# Fitting a minibinder to a DUF6602 domain-containing protein

This site on a DUF6602 domain-containing protein from Bacillota mixes oily side chains with charged and polar ones across strands, loops and helical surface. A binder must cover the nonpolar parts while compensating any polar groups it takes out of water.

Target: MLRWVDVEKTFSKKCLQERFQMLEFVTGFIAWANHQSPQCDIIVCRKNFYRRQLAGDIFLVEPNDCIMVIEVKGNATLDDLTETIEKNKFFQLHDETKHIKLAMFAFKTRIGKQRLYKEFGYKYDRSTKGYIQERLPEEKTLDYFVCLHRESLNSSARDKQVFFLKDGQDRQFYVLDNHFPIMQNFSRLIQSLQN

Starting binder: MKILSDEEIKERVEKFLKENPNATIEEFEKFVEEIKKRITLEQAEYAFSAYIIHVLINVPHEQKPEMYRKARKRSEKFLKELAKELQ

Predicted starting complex, target first:
């Protein structure tokens, strides 16, 4: 059966492929022995990896060739984030896939700022009017979250990009929230993983 | 005064970080200060975000929280001052 691919996923894959000639970006499943991952929107693989075409542009790839999975959302919800965290939990349960980084890339979100930051361990403190960083349980994390357009429905606030990055040893997220094109910074991150 | 292109800023920042992998935020601020009349606010924001990403990728785990905190604090101050200068 053919799998559907929405416009955001196809566009993201094409943009990434143009930037990274030493990587491959495919949609499909990561499989090994008697295991298969849930469907992945974008699997970041090293060039010349073994792959098997299942249907159309859907591939089956081996975990050793995968460095990262990127889940793409046009308008990210809390349910989307939860589903992606559960996918990361699946990858972390297996020695074959625990090296694979999991990212969520959202074009926009309607999740409120305080609620979104809380999901990454930032609790708003009214006395300091700032955010306090906490550690999160490993099973409630993913590696990276990128959003190009946060709070698109607030008429009095400017839309802001955000980029959350996990430090694997501490389960702490670091944040970049700015107006600058996040794709360039996300590209720098992907480049660092090629090693 | 001629404003640098986005491509030129990317090249200069990448070169600086490649040549100075252990640069402190103060050293990076000096680099930005030297070109601040030739860049937009958005380009300065990119530069500091690239520095912070560089720290998050390359600095050992034990030093990362303090270096990140200092970089965020100093870059935000620098960018606020630059925004006033460009008004």
């Amino acid at each position: 059966m053919l799998r559907w691919v929405d416009v955001e996923k196809t566009f993201s894959k094409k943009c990434l492929q143009e930037r990274f000639q030493m990587l491959e970006f495919v949609t499909g499943f990561i499989a090994w022995a008697n295991h298969q991952s849930p469907q992945c929107d974008i699997i970041v693989c090293r060039k010349n990896f073994y792959r098997r075409q299942l249907a159309g542009d859907i591939f089956l790839v081996e975990p050793n060739d995968c460095i990262m999975v990127i889940e793409v959302k046009g308008n990210a919800t809390l349910d989307d984030l939860t589903e992606t965290i559960e996918k990361n939990k699946f990858f972390q349960l297996h020695d074959e896939t625990k090296h694979i980084k999991l990212a969520m890339f959202a074009f926009k979100t309607r999740i409120g700022k305080q609620r979104l930051y809380k999901e990454f361990g930032y609790k708003y403190d009214r006395s300091t009017k700032g955010y306090i960083q906490e550690r999160l349980p490993e099973e409630k994390t993913l590696d990276y979250f990128v959003c190009l357009h946060r709070e698109s429905l607030n008429s009095s606030a400017r839309d802001k990009q955000v980029f959350f990055l996990k430090d694997g040893q501490d389960r702490q997220f670091y944040v970049l929230d700015n107006h600058f094109p996040i794709m360039q910074n996300f590209s720098r991150l992907i480049q660092s993983l090629q090693n | 005064m001629k404003i640098l292109s986005d491509e030129e800023i990317k090249e200069r920042v990448e070169k600086f970080l490649k040549e100075n992998p252990n640069a402190t935020i103060e050293e990076f601020e000096k680099f930005v200060e030297e070109i601040k009349k030739r860049i937009t606010l958005e380009q300065a924001e990119y530069a500091f975000s690239a520095y912070i990403i560089h720290v998050l990728i390359n600095v050992p785990h034990e030093q990362k929280p303090e270096m990140y905190r200092k970089a965020r604090k100093r870059s935000e101050k620098f960018l606020k001052e630059l925004a006033k200068e460009l008004q």

All structures here are predicted, and the outcomes are computed from them rather than measured. Each mutant is compared with the baseline, the best design so far, and its substitutions carry forward only where stated. The binder has 87 residues, so all higher residue numbers belong to the target.

## 1. S75→V

Q: How does S75→V fare in helix 4?

A: It scores below the baseline. S75 has no stable target contact, and the mutant cannot be placed reliably, so contacts leave the drop unexplained.

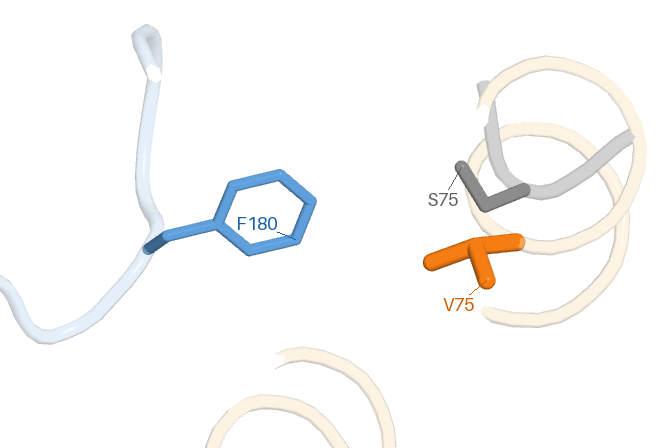
S75→V near target F180, with the old side chain gray, the new one orange and target residues blue. Dashes in these pictures mark polar contacts in a single prediction; the discussion ignores those that don't recur across predictions.

## 2. H61→F

Q: What does H61→F do in a binder loop?

A: Predicted affinity is far lower. H61 hydrogen-bonds to D167 and rests against Q169 and D170, whereas the mutant's placement is uncertain. Phenylalanine lacks the ring nitrogens that probably suit this polar patch.

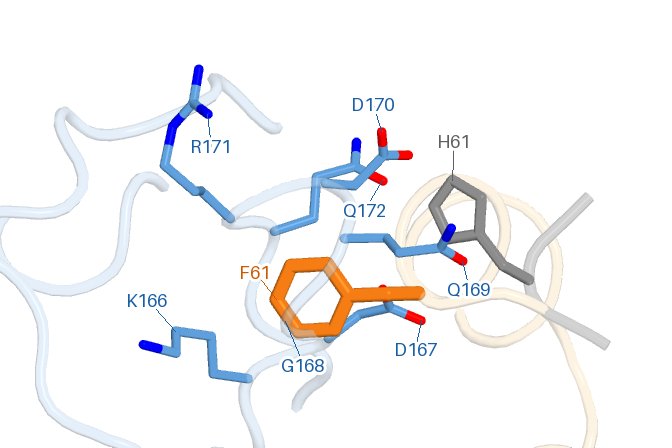
H61→F overlaid on the baseline pose, near target D167, Q169 and D170.

## 3. L56→R

Q: What happens when L56→R adds a charge to helix 3?

A: The mutant scores far below the baseline. L56 lies against the Y174 ring, and no dependable binding mode emerges with arginine. Burying a charge here is probably costly.

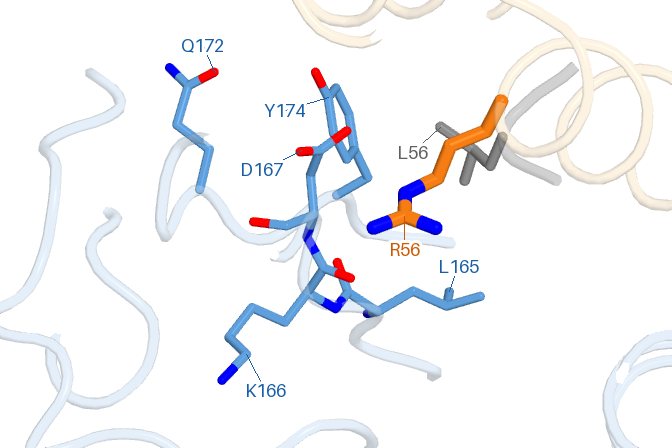
L56→R overlaid on the baseline pose, near target L165, D167 and Y174.

## 4. S49→T and L56→G

Q: How does helix 3 respond to S49→T with L56→G?

A: Predicted affinity falls far lower. In the baseline, S49 touches L176 and hydrogen-bonds to N185, while L56 meets Y174. The mutant has no reliable placement; either threonine's extra methyl or the missing leucine side chain could be responsible.

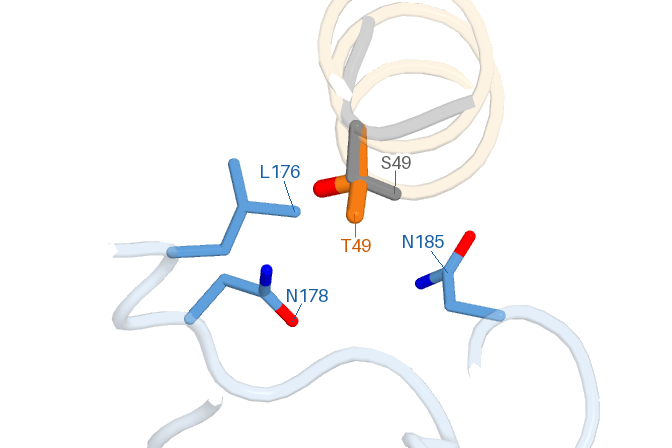
S49→T overlaid on the baseline pose, near target L176, N178 and N185.

## 5. I57→V and R72→M

Q: What follows from I57→V in helix 3 with R72→M in helix 4?

A: The pair scores below the baseline. The shorter valine only grazes L189 and S192, where isoleucine sits snugly. Methionine reaches F180 but gives up arginine's salt bridge to D177 and hydrogen bond to the V175 backbone. Either substitution may account for the drop.

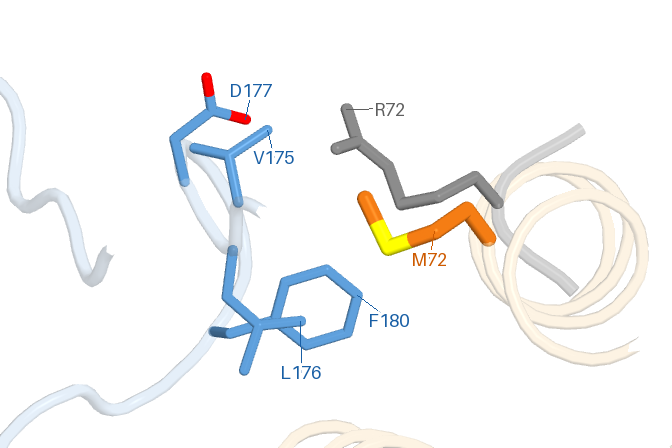
R72→M with target V175, L176, D177 and F180.

## 6. E42→A

Q: What is the effect of E42→A in helix 3?

A: Predicted affinity is about the same. Neither side chain engages the target steadily, which suggests this charge contributes little.

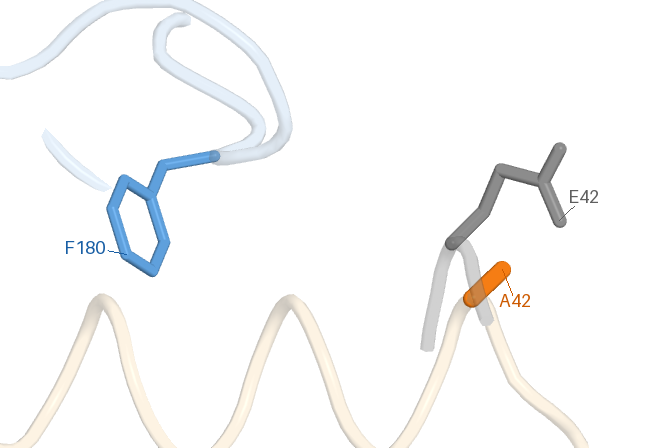
E42→A with target F180.

## 7. K64→I and R72→K

Q: How do K64→I and R72→K perform together in helix 4?

A: They score below the baseline. K64 pairs with D167 and leans on Y174, while R72 holds D177 and the V175 backbone. The mutant's pose is uncertain. Isoleucine removes a charge and lysine offers fewer hydrogen bonds than arginine, but their effects cannot be separated.

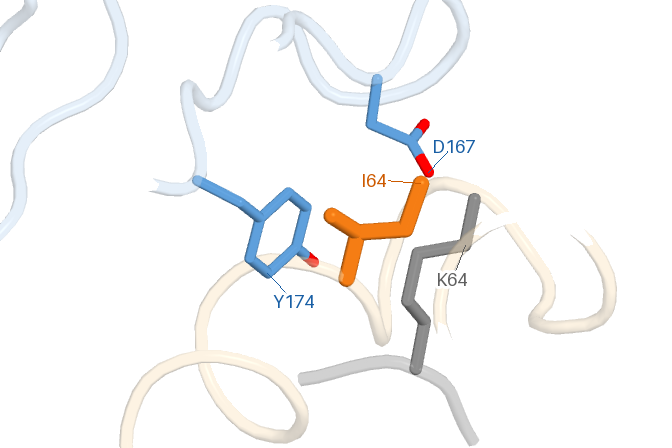
K64→I overlaid on the baseline pose, near target D167 and Y174.

## 8. I53→M

Q: What does I53→M do in helix 3?

A: Predicted affinity is higher, and this mutant becomes the baseline. Both residues contact F163, N185 and R188, but methionine trades L176 for L165 and L189. Binder I57 also picks up R188. A longer, flexible chain seems to fit this largely hydrophobic pocket more closely.

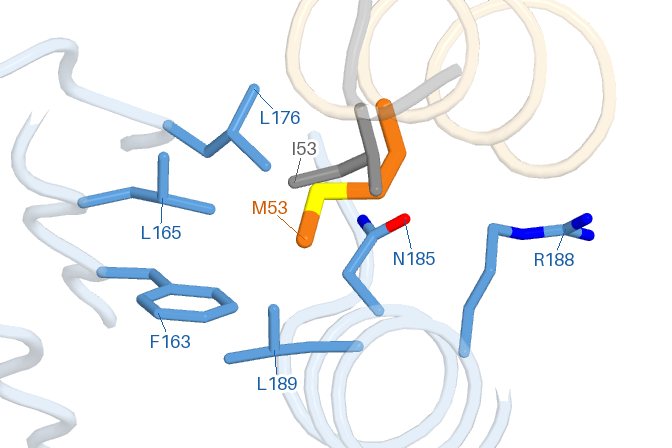
I53→M among target F163, L165, L176, N185, R188 and L189.

## 9. S49→V

Q: How does S49→V in helix 3 compare?

A: It scores far below the baseline. S49 now sits against F180 and P181; valine only brushes F180 and N185, and the binder shifts. A branched side chain may be too wide here.

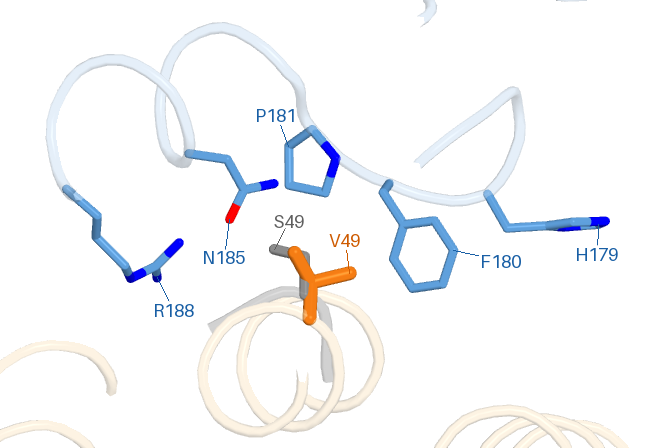
S49→V near target F180, P181 and N185.

## 10. A50→E

Q: What happens when A50→E adds a charge to helix 3?

A: The mutant scores above the baseline and replaces it. Alanine scarcely reaches N185 and R188, whereas glutamate forms a salt bridge with R188, the likely source of the gain. Binder Y46 loses its hydrogen bond to R188, while M53 adds contact with L176, and L56 with L165.

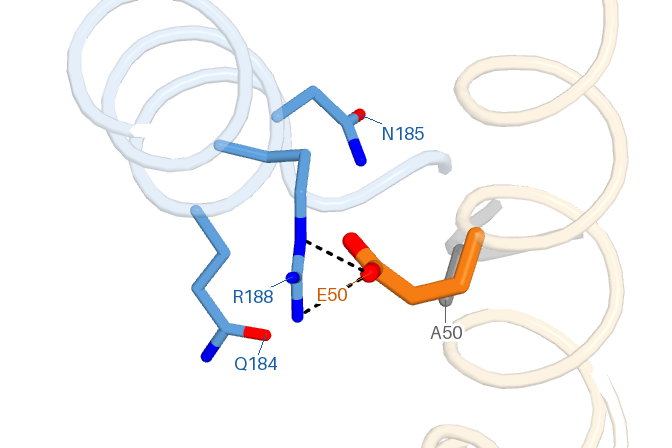
A50→E with target Q184, N185 and R188.

## 11. I57→P

Q: What is the result of I57→P in helix 3?

A: Predicted affinity is far lower. I57 rests on R188 and S192, and the mutant finds no convincing pose. Proline lacks a backbone amide hydrogen and probably distorts the helix.

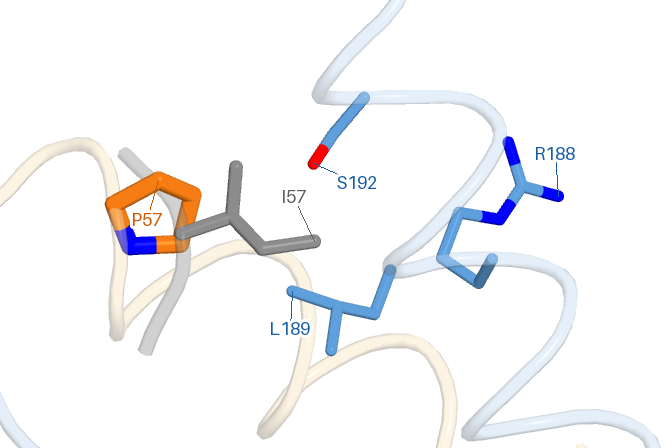
I57→P overlaid on the baseline pose, near target R188, L189 and S192.

## 12. Y46→F

Q: What follows when Y46→F removes a hydroxyl from helix 3?

A: The mutant scores about level with the baseline. Both rings contact P181 and Q184. The hydroxyl, no longer bonded to R188, appears dispensable.

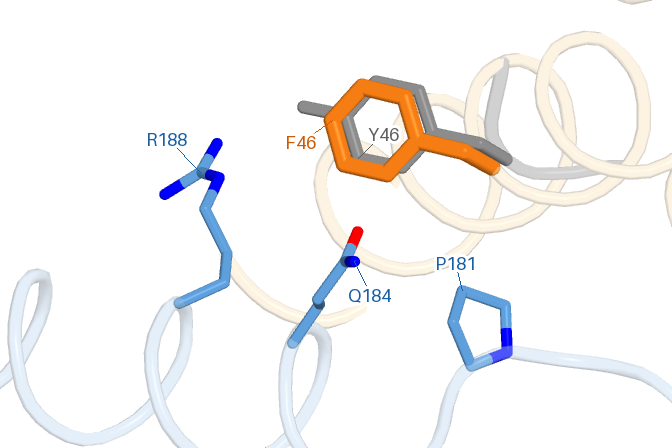
Y46→F with target P181, Q184 and R188.

## 13. I52→L

Q: How does I52→L, a change of branching in helix 3, fare?

A: Predicted affinity is lower. Both isomers touch L176 and F180, but binder Y46 loses P181 and L56 loses L165. Leucine's shape may alter how the rest of the helix sits.

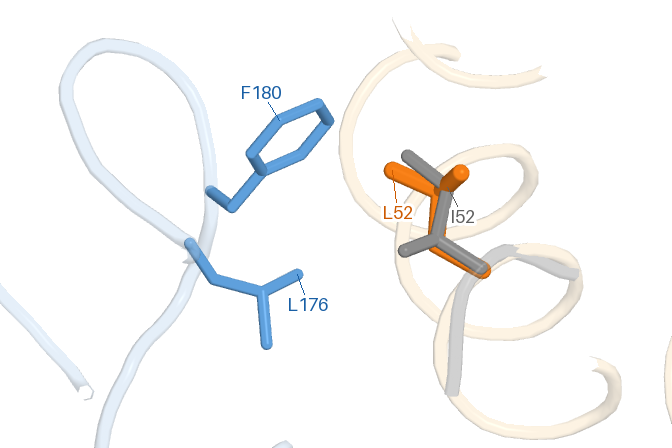
I52→L with target L176 and F180.

## 14. S49→G and I52→M

Q: How does helix 3 respond to S49→G with I52→M?

A: The pair scores above the baseline, and both carry forward. Serine contacts F180 and P181 and hydrogen-bonds to N185; glycine only skims F180 and N185. M52 keeps L176 and F180. Elsewhere, binder L56 gains L176, S75 gains F180 and E76 gains H179, while Y46 loses P181. Less bulk beside a flexible chain may let the helices settle, though neither substitution is tested alone.

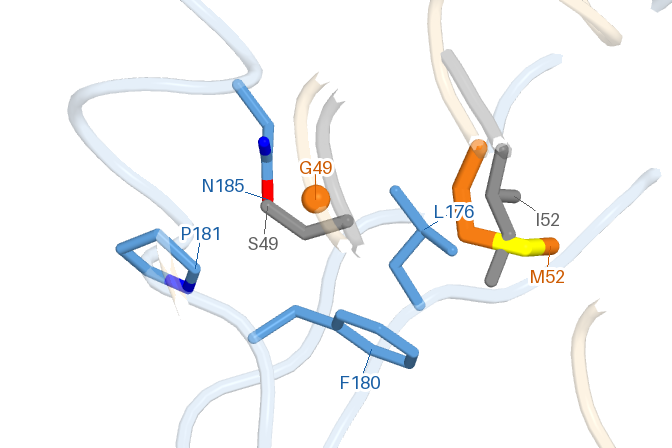
S49→G and I52→M with target L176, F180, P181 and N185.

## 15. L79→M

Q: What does L79→M do in helix 4?

A: Predicted affinity is essentially unchanged. Methionine lies against H179, which leucine only grazes. Binder E76 gains a hydrogen bond to N178, but S75 loses F180, so the changes may cancel.

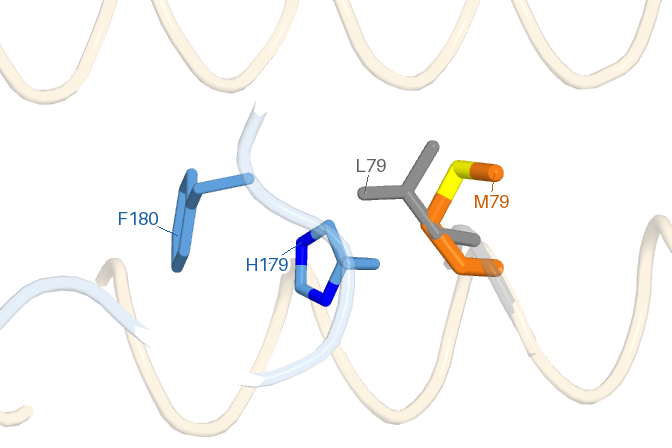
L79→M with target H179 and F180.

## 16. M53→Y

Q: What happens when M53→Y puts a ring on helix 3?

A: The mutant scores far below the baseline. Tyrosine keeps L176, N185 and R188 and hydrogen-bonds to the L189 backbone, but loses methionine's packing against F163, L165 and L189. Although binder Y46 regains P181, I57 leaves R188 and S192, and E76 leaves H179. The rigid ring probably fits the pocket poorly.

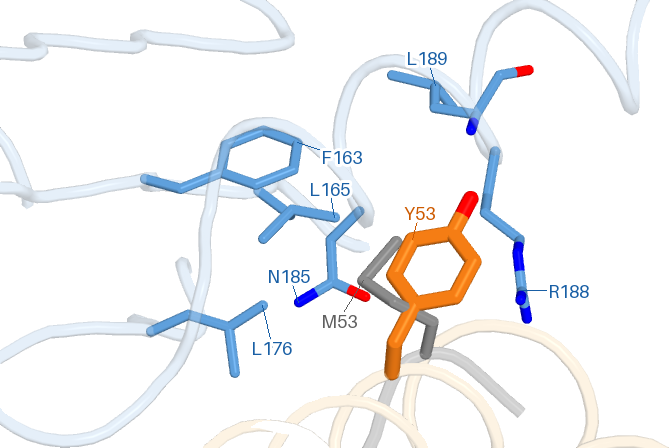
M53→Y among target F163, L165, L176, N185, R188 and L189.

## 17. E50→Q and L79→Q

Q: How do E50→Q in helix 3 and L79→Q in helix 4 perform together?

A: They give a far lower predicted affinity. Neutral Q50 loses the R188 salt bridge and makes only glancing contacts. Q79 loses leucine's faint touch on H179, while binder Y46 regains P181. The missing charge pair is a plausible cause, but it is not isolated.

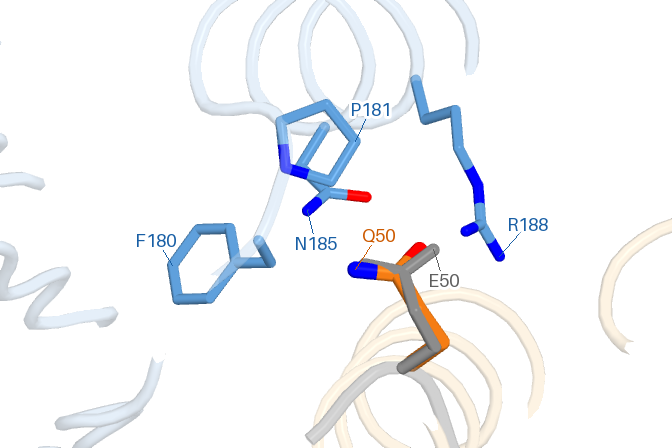
E50→Q near target F180, P181, N185 and R188, with the old binder overlaid on the new pose.

## 18. M53→S and I57→M

Q: What follows from M53→S with I57→M in helix 3?

A: This pair scores far below the baseline. M53 fills the pocket around F163 and L165, and I57 meets R188 and S192; the mutant cannot be positioned with confidence. Small, polar serine probably leaves the pocket unfilled, though M57 may also contribute.

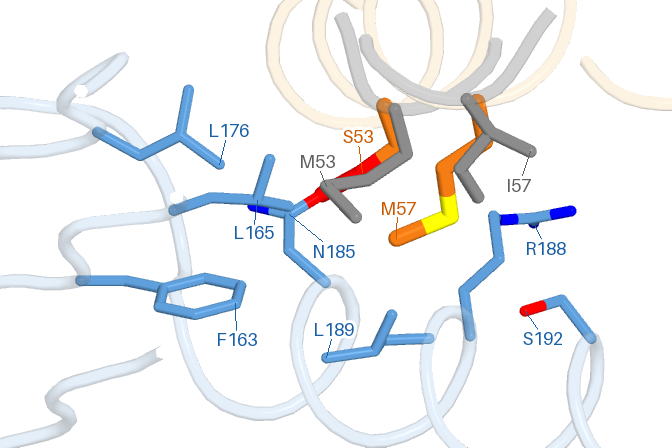
M53→S and I57→M near target F163, L165, R188, L189 and S192.

## What the predictions favor

The best design is mutant 14, which carries S49→G, A50→E, I52→M and I53→M. It scores far above the start, and its interface is predicted with confidence.

Final binder: MKILSDEEIKERVEKFLKENPNATIEEFEKFVEEIKKRITLEQAEYAFGEYMMHVLINVPHEQKPEMYRKARKRSEKFLKELAKELQ

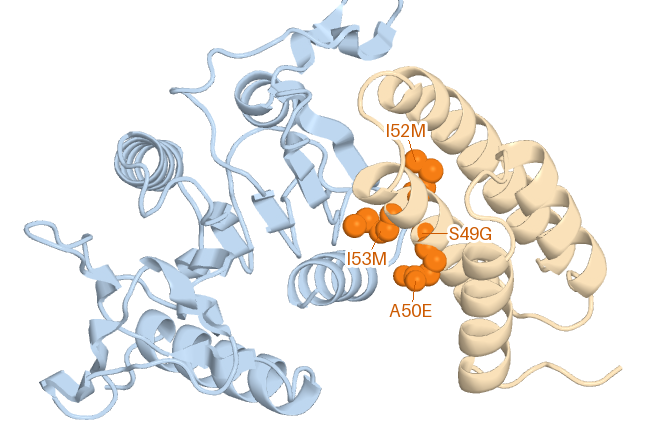
The final complex, with the target pale blue, the binder pale orange and side chains that differ from the start as orange spheres.

The predictions favor a hydrophobic face on helix 3. Flexible M53 reaches target F163, L165 and L189, flanked by M52 on L176 and F180, L56 on Y174, and I57 on R188 and S192. Position 49 does best when small, with glycine favored in combination with M52.

Around this core, they favor complementary polar groups: E50 opposite target R188, K64 opposite D167, R72 opposite D177, and H61 hydrogen-bonding near Q169. Positions 42, 46 and 79 tolerate the single substitutions tried.

They disfavor valine at 49 or 75, leucine at 52, tyrosine at 53, arginine at 56, proline at 57 and phenylalanine at 61. Paired substitutions also suggest avoiding smaller side chains at 53, 56 and 57, and the removal of the surrounding salt bridges.